Designing an antibody against a ParE toxin

A tryptophan at the end of a helix, flanked by a threonine and a glycine, marks this site on the ParE toxin of the type II toxin-antitoxin system parDE from Rubritalea. Neighbouring helices, strands and loops add tyrosines and histidines, giving an antibody Fv a surface rich in rings. Every structure here, like every gain, loss or unchanged outcome, is a computational estimate and not a measurement.

Target sequence, possibly one domain of the protein: MADYKLSLLAEEDLISIYAYTYETWGIEQLDTYKGYLTKALEEITADPFGIGSKSRDDLAEGCRTYRVQHHYYVYRVKNSTVETARVLHEYMDFHLQTKESYFPI

Starting antibody: VH: EVQLVESGGSVVQPGRALRLSCAASGITISSGAMYWVRQAPGKGLEWLGVIGVSSSRTYYADSVKGRFTISRDNSKNTLYLQMNSLRIEDTAVYYCAKVRSGSSGWSPAMAVWGQGTTVTVSS VL: QSVLTQPRSVSGSPGQSVTISCTGTSSFNLGNNYVSWYQQHPGKAPKFMIYDVNKRASGVPDRFSGSKSGNTASLIISGLQAEDEADYYCSSQISYEYWVFGGGTQLTVL

Predicted structure:
Amino acid sequence: MADYKLSLLAEEDLISIYAYTYETWGIEQLDTYKGYLTKALEEITADPFGIGSKSRDDLAEGCRTYRVQHHYYVYRVKNSTVETARVLHEYMDFHLQTKESYFPI
Amino acid sequence: EVQLVESGGSVVQPGRALRLSCAASGITISSGAMYWVRQAPGKGLEWLGVIGVSSSRTYYADSVKGRFTISRDNSKNTLYLQMNSLRIEDTAVYYCAKVRSGSSGWSPAMAVWGQGTTVTVSS
Amino acid sequence: QSVLTQPRSVSGSPGQSVTISCTGTSSFNLGNNYVSWYQQHPGKAPKFMIYDVNKRASGVPDRFSGSKSGNTASLIISGLQAEDEADYYCSSQISYEYWVFGGGTQLTVL
């Protein structure tokens, strides 16, 4: 199983998603949506180039995206580690929201 | 069987205060976001604000920010709108609404609406 | 006055189709936002019709549909019926917390 790292921005993205989900729909929807995002991160970590992963070198070199419901993990693989730069809503402009410097060190 | 019922609308003078209530039955107001929306006579719908599940997370339209406060009493299953410093342009029918269930997705909408209560501000 | 522009009125004959548009501004692009639609008959509360651009609320007939292309969302009503005569509002979120309604469109069935 590969390792993973979340950038500070990706952690802040998740916090914002969870806070909004909780405040809009309550604890049951939060637990459900958190489960989707957690399972997806496990799937990416187990097979970073598998089904559902898309190449997005236009965003940053080696960049990939993986859709989870209404959000995307934006990540790359470096030294056998899945580095997540952002977790973005499907309607966001990924080019404005993703830079090489956002990936965790 | 699901129902929201607004009350407390009346005729008041400018500068006065008024509190509206939104009583819920068949649903629990603490289970999701609740909204206030108004409609002036002959005009369109105007979103006023939202209260989240925590009750400390509130946001307001600029037109009412600082004058209106949204709160709720979970024990009475009732949402409130406190309106201070009322102006003639606050004359409207006031609706409460509840967010669409998230069980089939993440996209919000104002799914359940009350029938409205009328506030008239005149001197 | 709203950041979402709708035509003031549209009309159609029974059995025909009408389209009600909802267009954002240069600074508020509907392509980046959810869209919902509401129907309001005179003297009545708004009724939830469409969410997430094209998804029908429970009990809404399939002759009501929605779409979005670029900065414009559309409510399409096919097989127009007399009871469809009402005001229609689009709505979107400016942000996670803030909502806006379009100015409304009066549909007349001739």

Heavy-chain residues carry the prefix H:, light-chain residues carry L:, and target residues have none. Numbering runs sequentially along each chain. Each round is compared with the parent sequence, the best design so far.

Round 1. If you make H:p.Val53Ala, predicted binding goes down sharply. In CDR-H2, H:Val53 rests against Tyr22, Glu23 and Gly26 and hydrogen-bonds to Glu23 through its backbone. The variant cannot be placed reliably on the target. Alanine keeps the backbone groups, so the missing methyl groups are the likely cost.

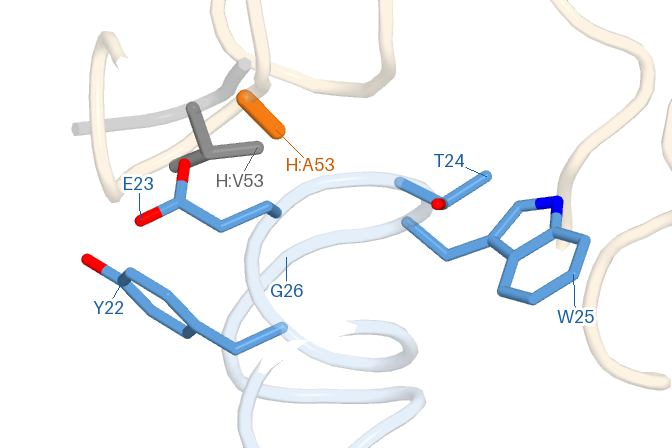
H:p.Val53Ala overlaid on the parent pose near Tyr22, Glu23 and Gly26, with the old side chain gray, the new one orange and target residues blue. The close-ups each come from a single predicted structure, whose polar contacts are dashed; the text follows the consensus of the predictions, so the two can differ.

Round 2. Consider H:p.Val99Ala with L:p.Gly31Trp. Relative to the parent sequence, predicted affinity is lowered. H:Val99 in CDR-H3 lies against Thr24 and Trp25, while L:Gly31 in CDR-L1 only grazes Tyr91. No dependable pose emerges. Lost nonpolar contact or crowding by the new ring could each be responsible.

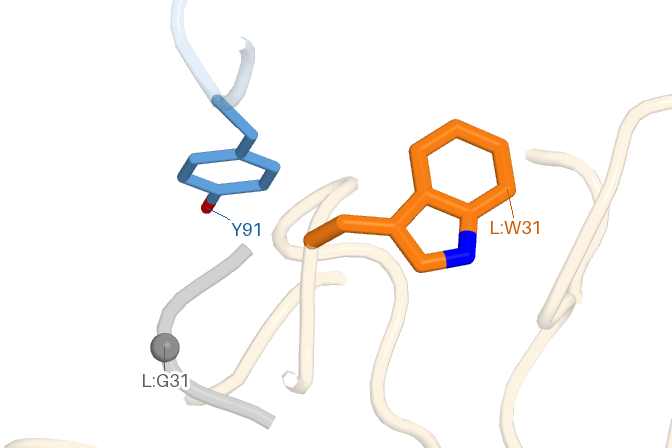
L:p.Gly31Trp overlaid on the parent pose beside Tyr91.

Round 3. If L:p.Tyr96Pro is applied, binding is expected to fall steeply. L:Tyr96 in CDR-L3 leans on Tyr20, and the variant's placement is uncertain. Proline removes the aromatic ring and restricts the backbone, and either change might unsettle this contact.

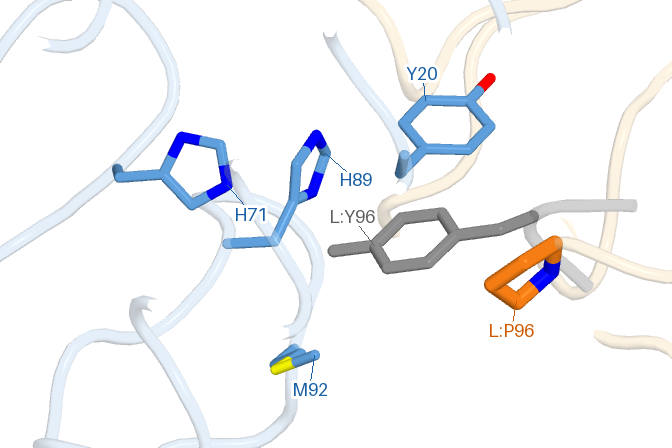
L:p.Tyr96Pro overlaid on the parent pose near Tyr20, His71, His89 and Met92.

Round 4. The variant carrying H:p.Ser54Asn and H:p.Trp106Ser is predicted to bind worse. H:Ser54 in CDR-H2 hydrogen-bonds to Glu23. H:Trp106 in CDR-H3 nestles among Tyr20, Trp25, Tyr33, His70, His71 and His89, with hydrogen bonds to Thr21 and His70. The new contacts cannot be read with confidence. Serine could hardly fill the tryptophan's space, but the asparagine may share the blame.

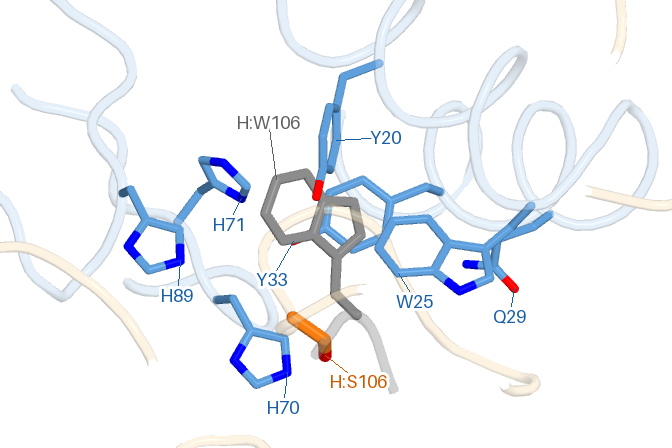
H:p.Trp106Ser among Tyr20, Trp25, Tyr33, His70, His71 and His89.

Round 5. For H:p.Val53Ala with H:p.Arg100Thr, the predicted change in binding is a large decrease. The valine beside Tyr22 and Glu23 is shortened again, now alongside a change to H:Arg100, whose CDR-H3 backbone hydrogen-bonds to Trp25. The pose is unreliable. Since the alanine alone causes a large drop, this says little about threonine.

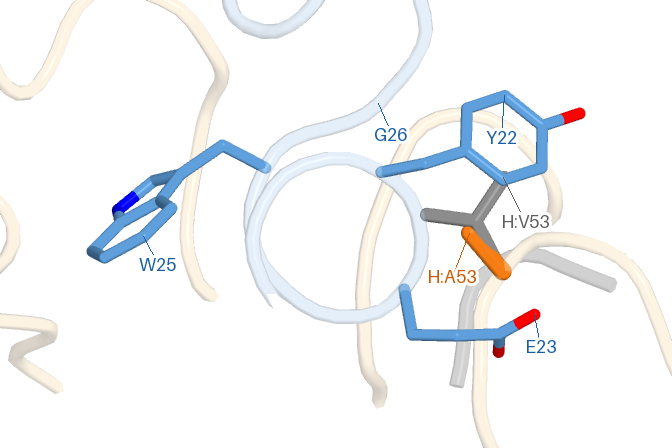
H:p.Val53Ala beside Tyr22, Glu23, Trp25 and Gly26.

Round 6. If you make H:p.Ala33Asp, modelled binding goes down. H:Ala33 in CDR-H1 sits against Thr24, and their backbones share a hydrogen bond. No trustworthy pose is found for the variant. A carboxylate is plausibly too large for this close fit, and it would lie near the like-charged Glu23.

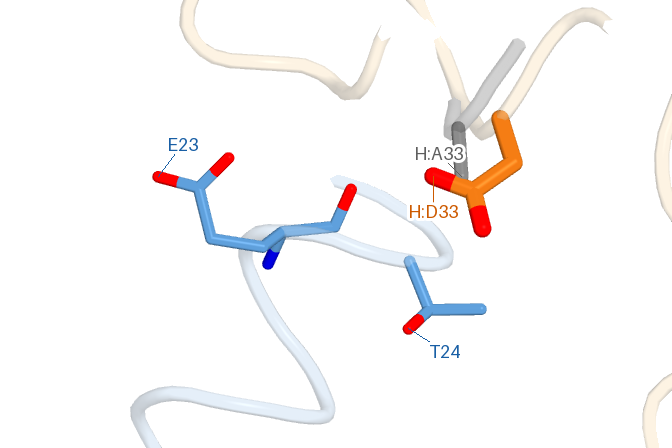
H:p.Ala33Asp beside Glu23 and Thr24.

Round 7. Consider H:p.Ser31Trp. Predicted affinity is greatly lowered. H:Ser31 in CDR-H1 just brushes Trp25 and Gly26, and the variant has no well-defined placement. A light contact need not mean spare room: the indole may crowd the end of the target helix.

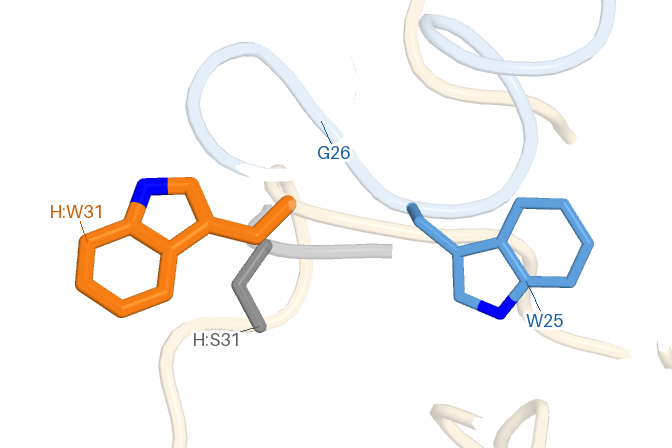
H:p.Ser31Trp overlaid on the parent pose near Trp25 and Gly26.

Round 8. If H:p.Gly52Arg and H:p.Arg100Tyr are applied, computed binding falls. H:Gly52 in CDR-H2 makes slight contact with Glu23, and H:Arg100 supplies its backbone bond to Trp25. Arginine near glutamate looks attractive, but a glycine position may have no space for it. With two replacements and an uncertain pose, the cause stays open. The starting antibody remains the parent sequence.

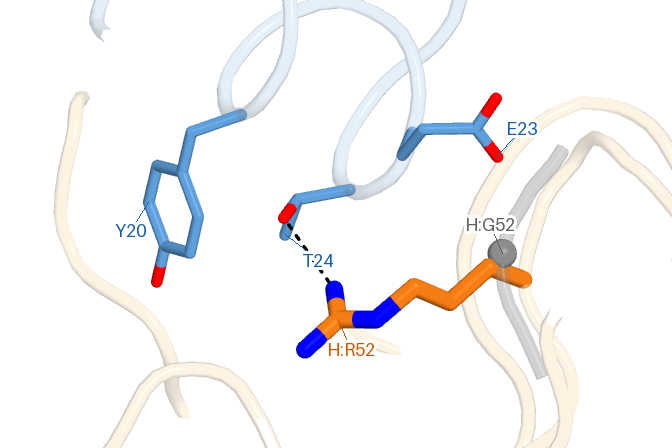
H:p.Gly52Arg near Tyr20, Glu23 and Thr24.

Round 9. The variant carrying H:p.Arg57Tyr and L:p.Tyr34Asn is predicted to bind much better. In CDR-H2, the tyrosine lies against Glu23 as the arginine did. In CDR-L1, L:Tyr34 gives up hydrogen bonds to His70 and His89 and packing with His89 and Tyr91, leaving an asparagine that only skims Tyr91. Elsewhere, L:Tyr96 gains a backbone hydrogen bond to Tyr20, and H:Val53 loses contact with Gly26. The antibody may settle differently, but these contacts do not explain so large a gain, and neither replacement can be credited alone. Both enter the parent sequence.

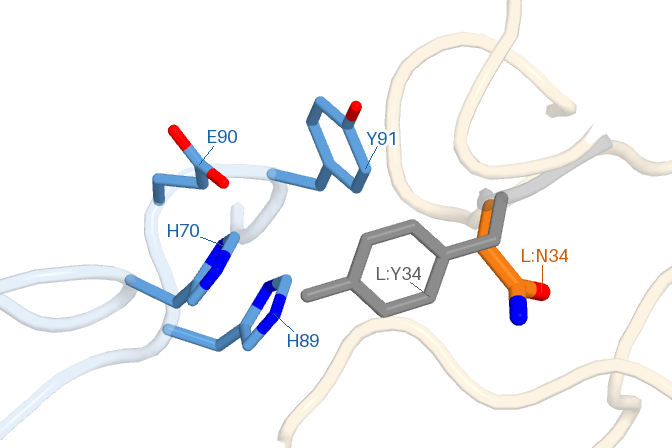
L:p.Tyr34Asn near His70, His89, Glu90 and Tyr91.

Round 10. For H:p.Arg100Tyr alone, the predicted change in binding is a decrease. The backbone hydrogen bond to Trp25 survives, while the one from L:Tyr96 to Tyr20 disappears. The arginine side chain may help indirectly, through its charge or by shaping CDR-H3, though the contacts cannot establish this.

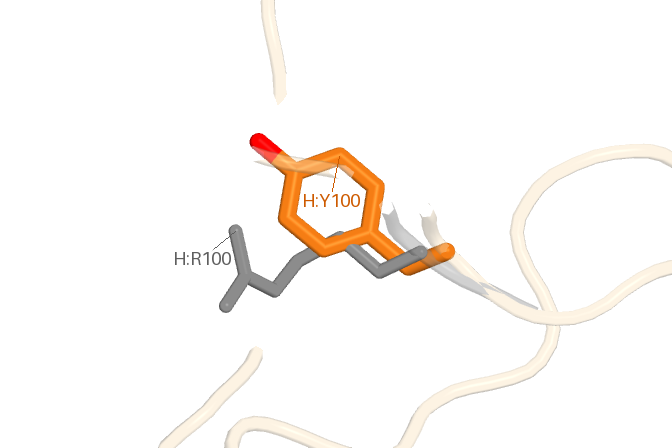
H:p.Arg100Tyr, with no target residue close enough to be drawn.

Round 11. If you make H:p.Ser104Gln, predicted binding stays about the same. H:Ser104 in CDR-H3 lightly meets Gln29, Tyr33, Tyr36, Gln69 and His70, whereas glutamine grazes only Gln29 and Gln69. Either polar side chain seems acceptable. The L:Tyr96 backbone bond is lost here too, so its loss alone probably does not explain round 10. Serine is kept.

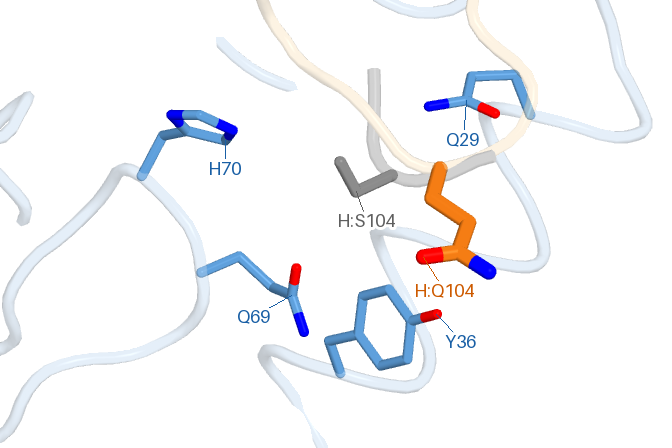
H:p.Ser104Gln near Gln29, Tyr36, Gln69 and His70.

Round 12. Consider H:p.Gly102Asp. Predicted affinity is raised. In the parent sequence, this CDR-H3 glycine makes only faint contact with Trp25 and Gln29. Aspartate settles against Trp25 and hydrogen-bonds to Gln29 through its backbone, although the L:Tyr96 backbone bond again vanishes. The gain plausibly comes from added contact and a less flexible loop, with no salt bridge seen. H:Asp102 joins the parent sequence.

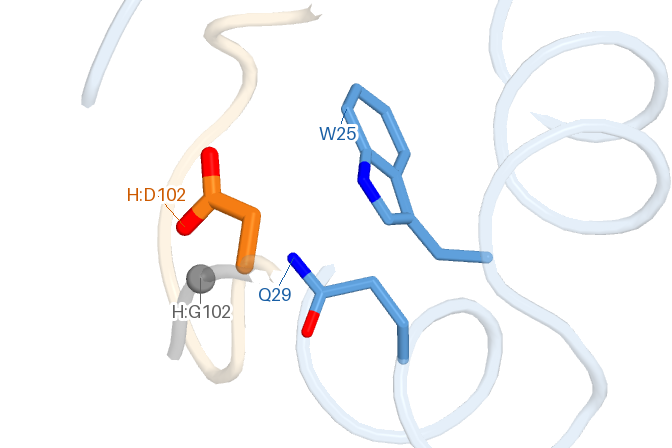
H:p.Gly102Asp beside Trp25 and Gln29.

Round 13. If H:p.Asp102Gly and L:p.Asn32Gly are applied, binding is expected to drop sharply. The restored glycine keeps the backbone bond to Gln29 but loses the packing with Trp25. In CDR-L1, L:Asn32 brushes Tyr91, Met92 and Asp93, while glycine reaches only Tyr91. The drop exceeds the gain in round 12, suggesting that the asparagine also contributes.

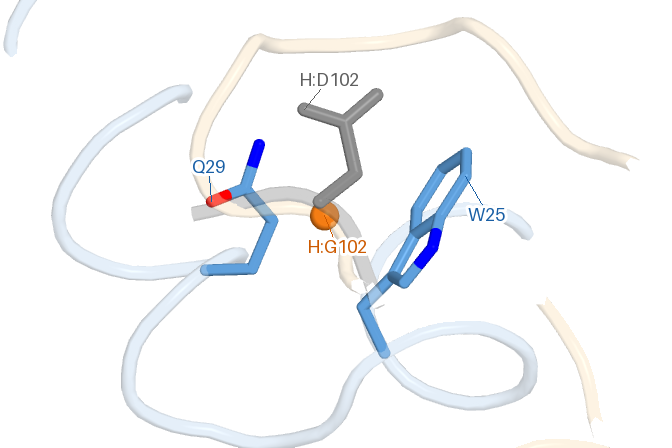
H:p.Asp102Gly beside Trp25 and Gln29.

Round 14. The H:p.Ser54Pro variant is predicted to bind far worse. H:Ser54 hydrogen-bonds to Glu23 through both backbone and side chain, and the variant cannot be positioned with confidence. Proline has neither an amide hydrogen nor a hydroxyl, so it probably leaves the glutamate without these donors.

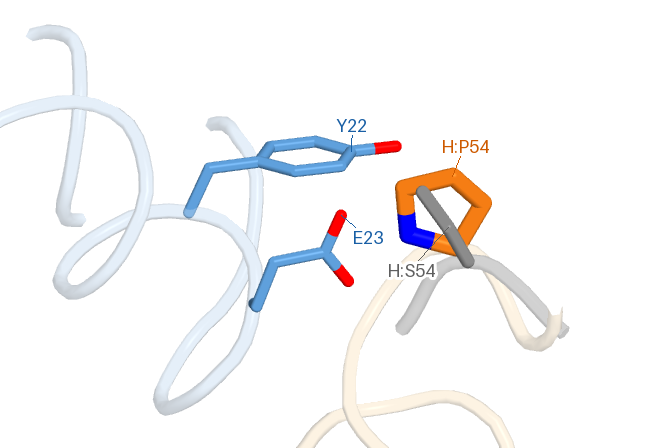
H:p.Ser54Pro overlaid on the parent pose near Tyr22 and Glu23.

Round 15. For H:p.Gly32Ala with L:p.Tyr96Thr, the predicted change in binding is a large decrease. H:Gly32 in CDR-H1 skirts Glu23, Thr24 and Trp25, and L:Tyr96 now lies against Ser16 as well as Tyr20. The resulting pose is uncertain. Losing the ring fits with round 3, but an added methyl group close to the helix could also hurt.

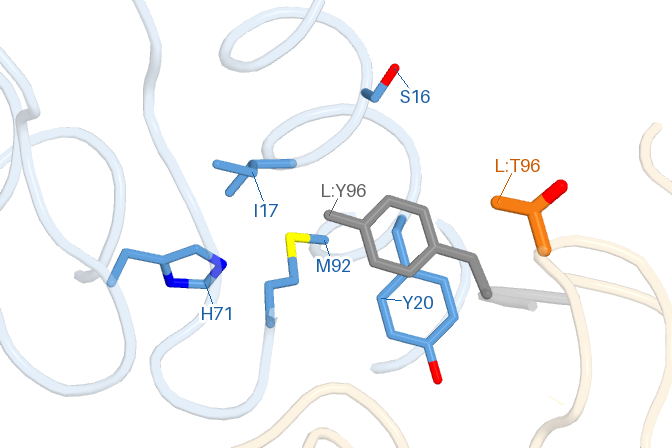
L:p.Tyr96Thr overlaid on the parent pose near Ser16, Ile17 and Tyr20.

Round 16. If you make L:p.Gln93Gly, predicted binding goes down steeply. L:Gln93 in CDR-L3 hydrogen-bonds to Tyr20, whereas glycine holds no lasting contact with the target. L:Asn34 gains packing with Tyr91, but L:Tyr96 loses Ser16, and H:Asp102 loses both Trp25 and Gln29. The glutamine therefore seems to help position both chains.

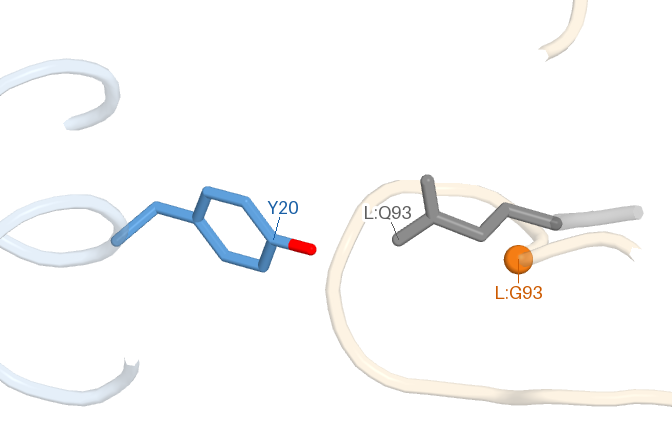
L:p.Gln93Gly beside Tyr20.

The best design is the one from round 12, carrying H:p.Arg57Tyr, H:p.Gly102Asp and L:p.Tyr34Asn. It is predicted to bind far better than the starting antibody, with a confidently modelled interface.

Final sequence: VH: EVQLVESGGSVVQPGRALRLSCAASGITISSGAMYWVRQAPGKGLEWLGVIGVSSSYTYYADSVKGRFTISRDNSKNTLYLQMNSLRIEDTAVYYCAKVRSDSSGWSPAMAVWGQGTTVTVSS VL: QSVLTQPRSVSGSPGQSVTISCTGTSSFNLGNNNVSWYQQHPGKAPKFMIYDVNKRASGVPDRFSGSKSGNTASLIISGLQAEDEADYYCSSQISYEYWVFGGGTQLTVL

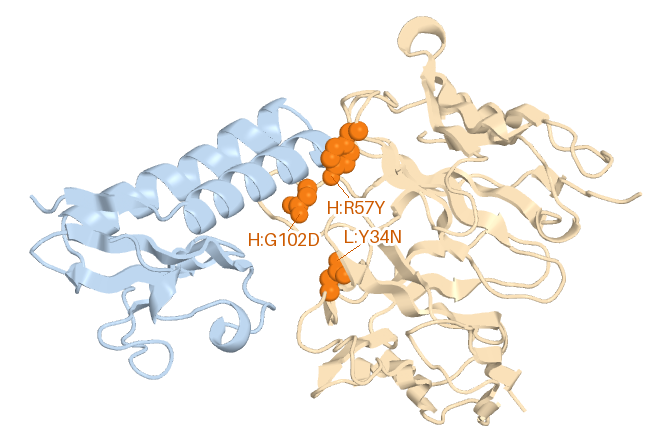
The final complex, with the target pale blue, the antibody pale orange and side chains that differ from the start as orange spheres.

The predictions favor a close fit along the helix from Tyr20 to Trp25. Tyr20 is served by the hydrogen-bonding amide of L:Gln93 and the ring of L:Tyr96. Around Glu23 and Thr24, they favor branched, nonpolar H:Val53, hydrogen-bond donors at H:Ser54 and a small H:Ala33. Trp25 is met by H:Val99, H:Asp102 and H:Pro108, while the large indole of H:Trp106 sits among the target's rings and L:Asp52 hydrogen-bonds to Tyr91. Among these, H:Val99 and H:Trp106 are tested only in pairs, and H:Pro108 and L:Asp52 not at all.

The predictions also favor H:Tyr57 and L:Asn34 together, and arginine over tyrosine at H:100, while H:104 accepts serine or glutamine. They argue against bulk at H:31, aspartate at H:33, proline at H:54 or L:96, and trimming H:Val53 or L:Gln93.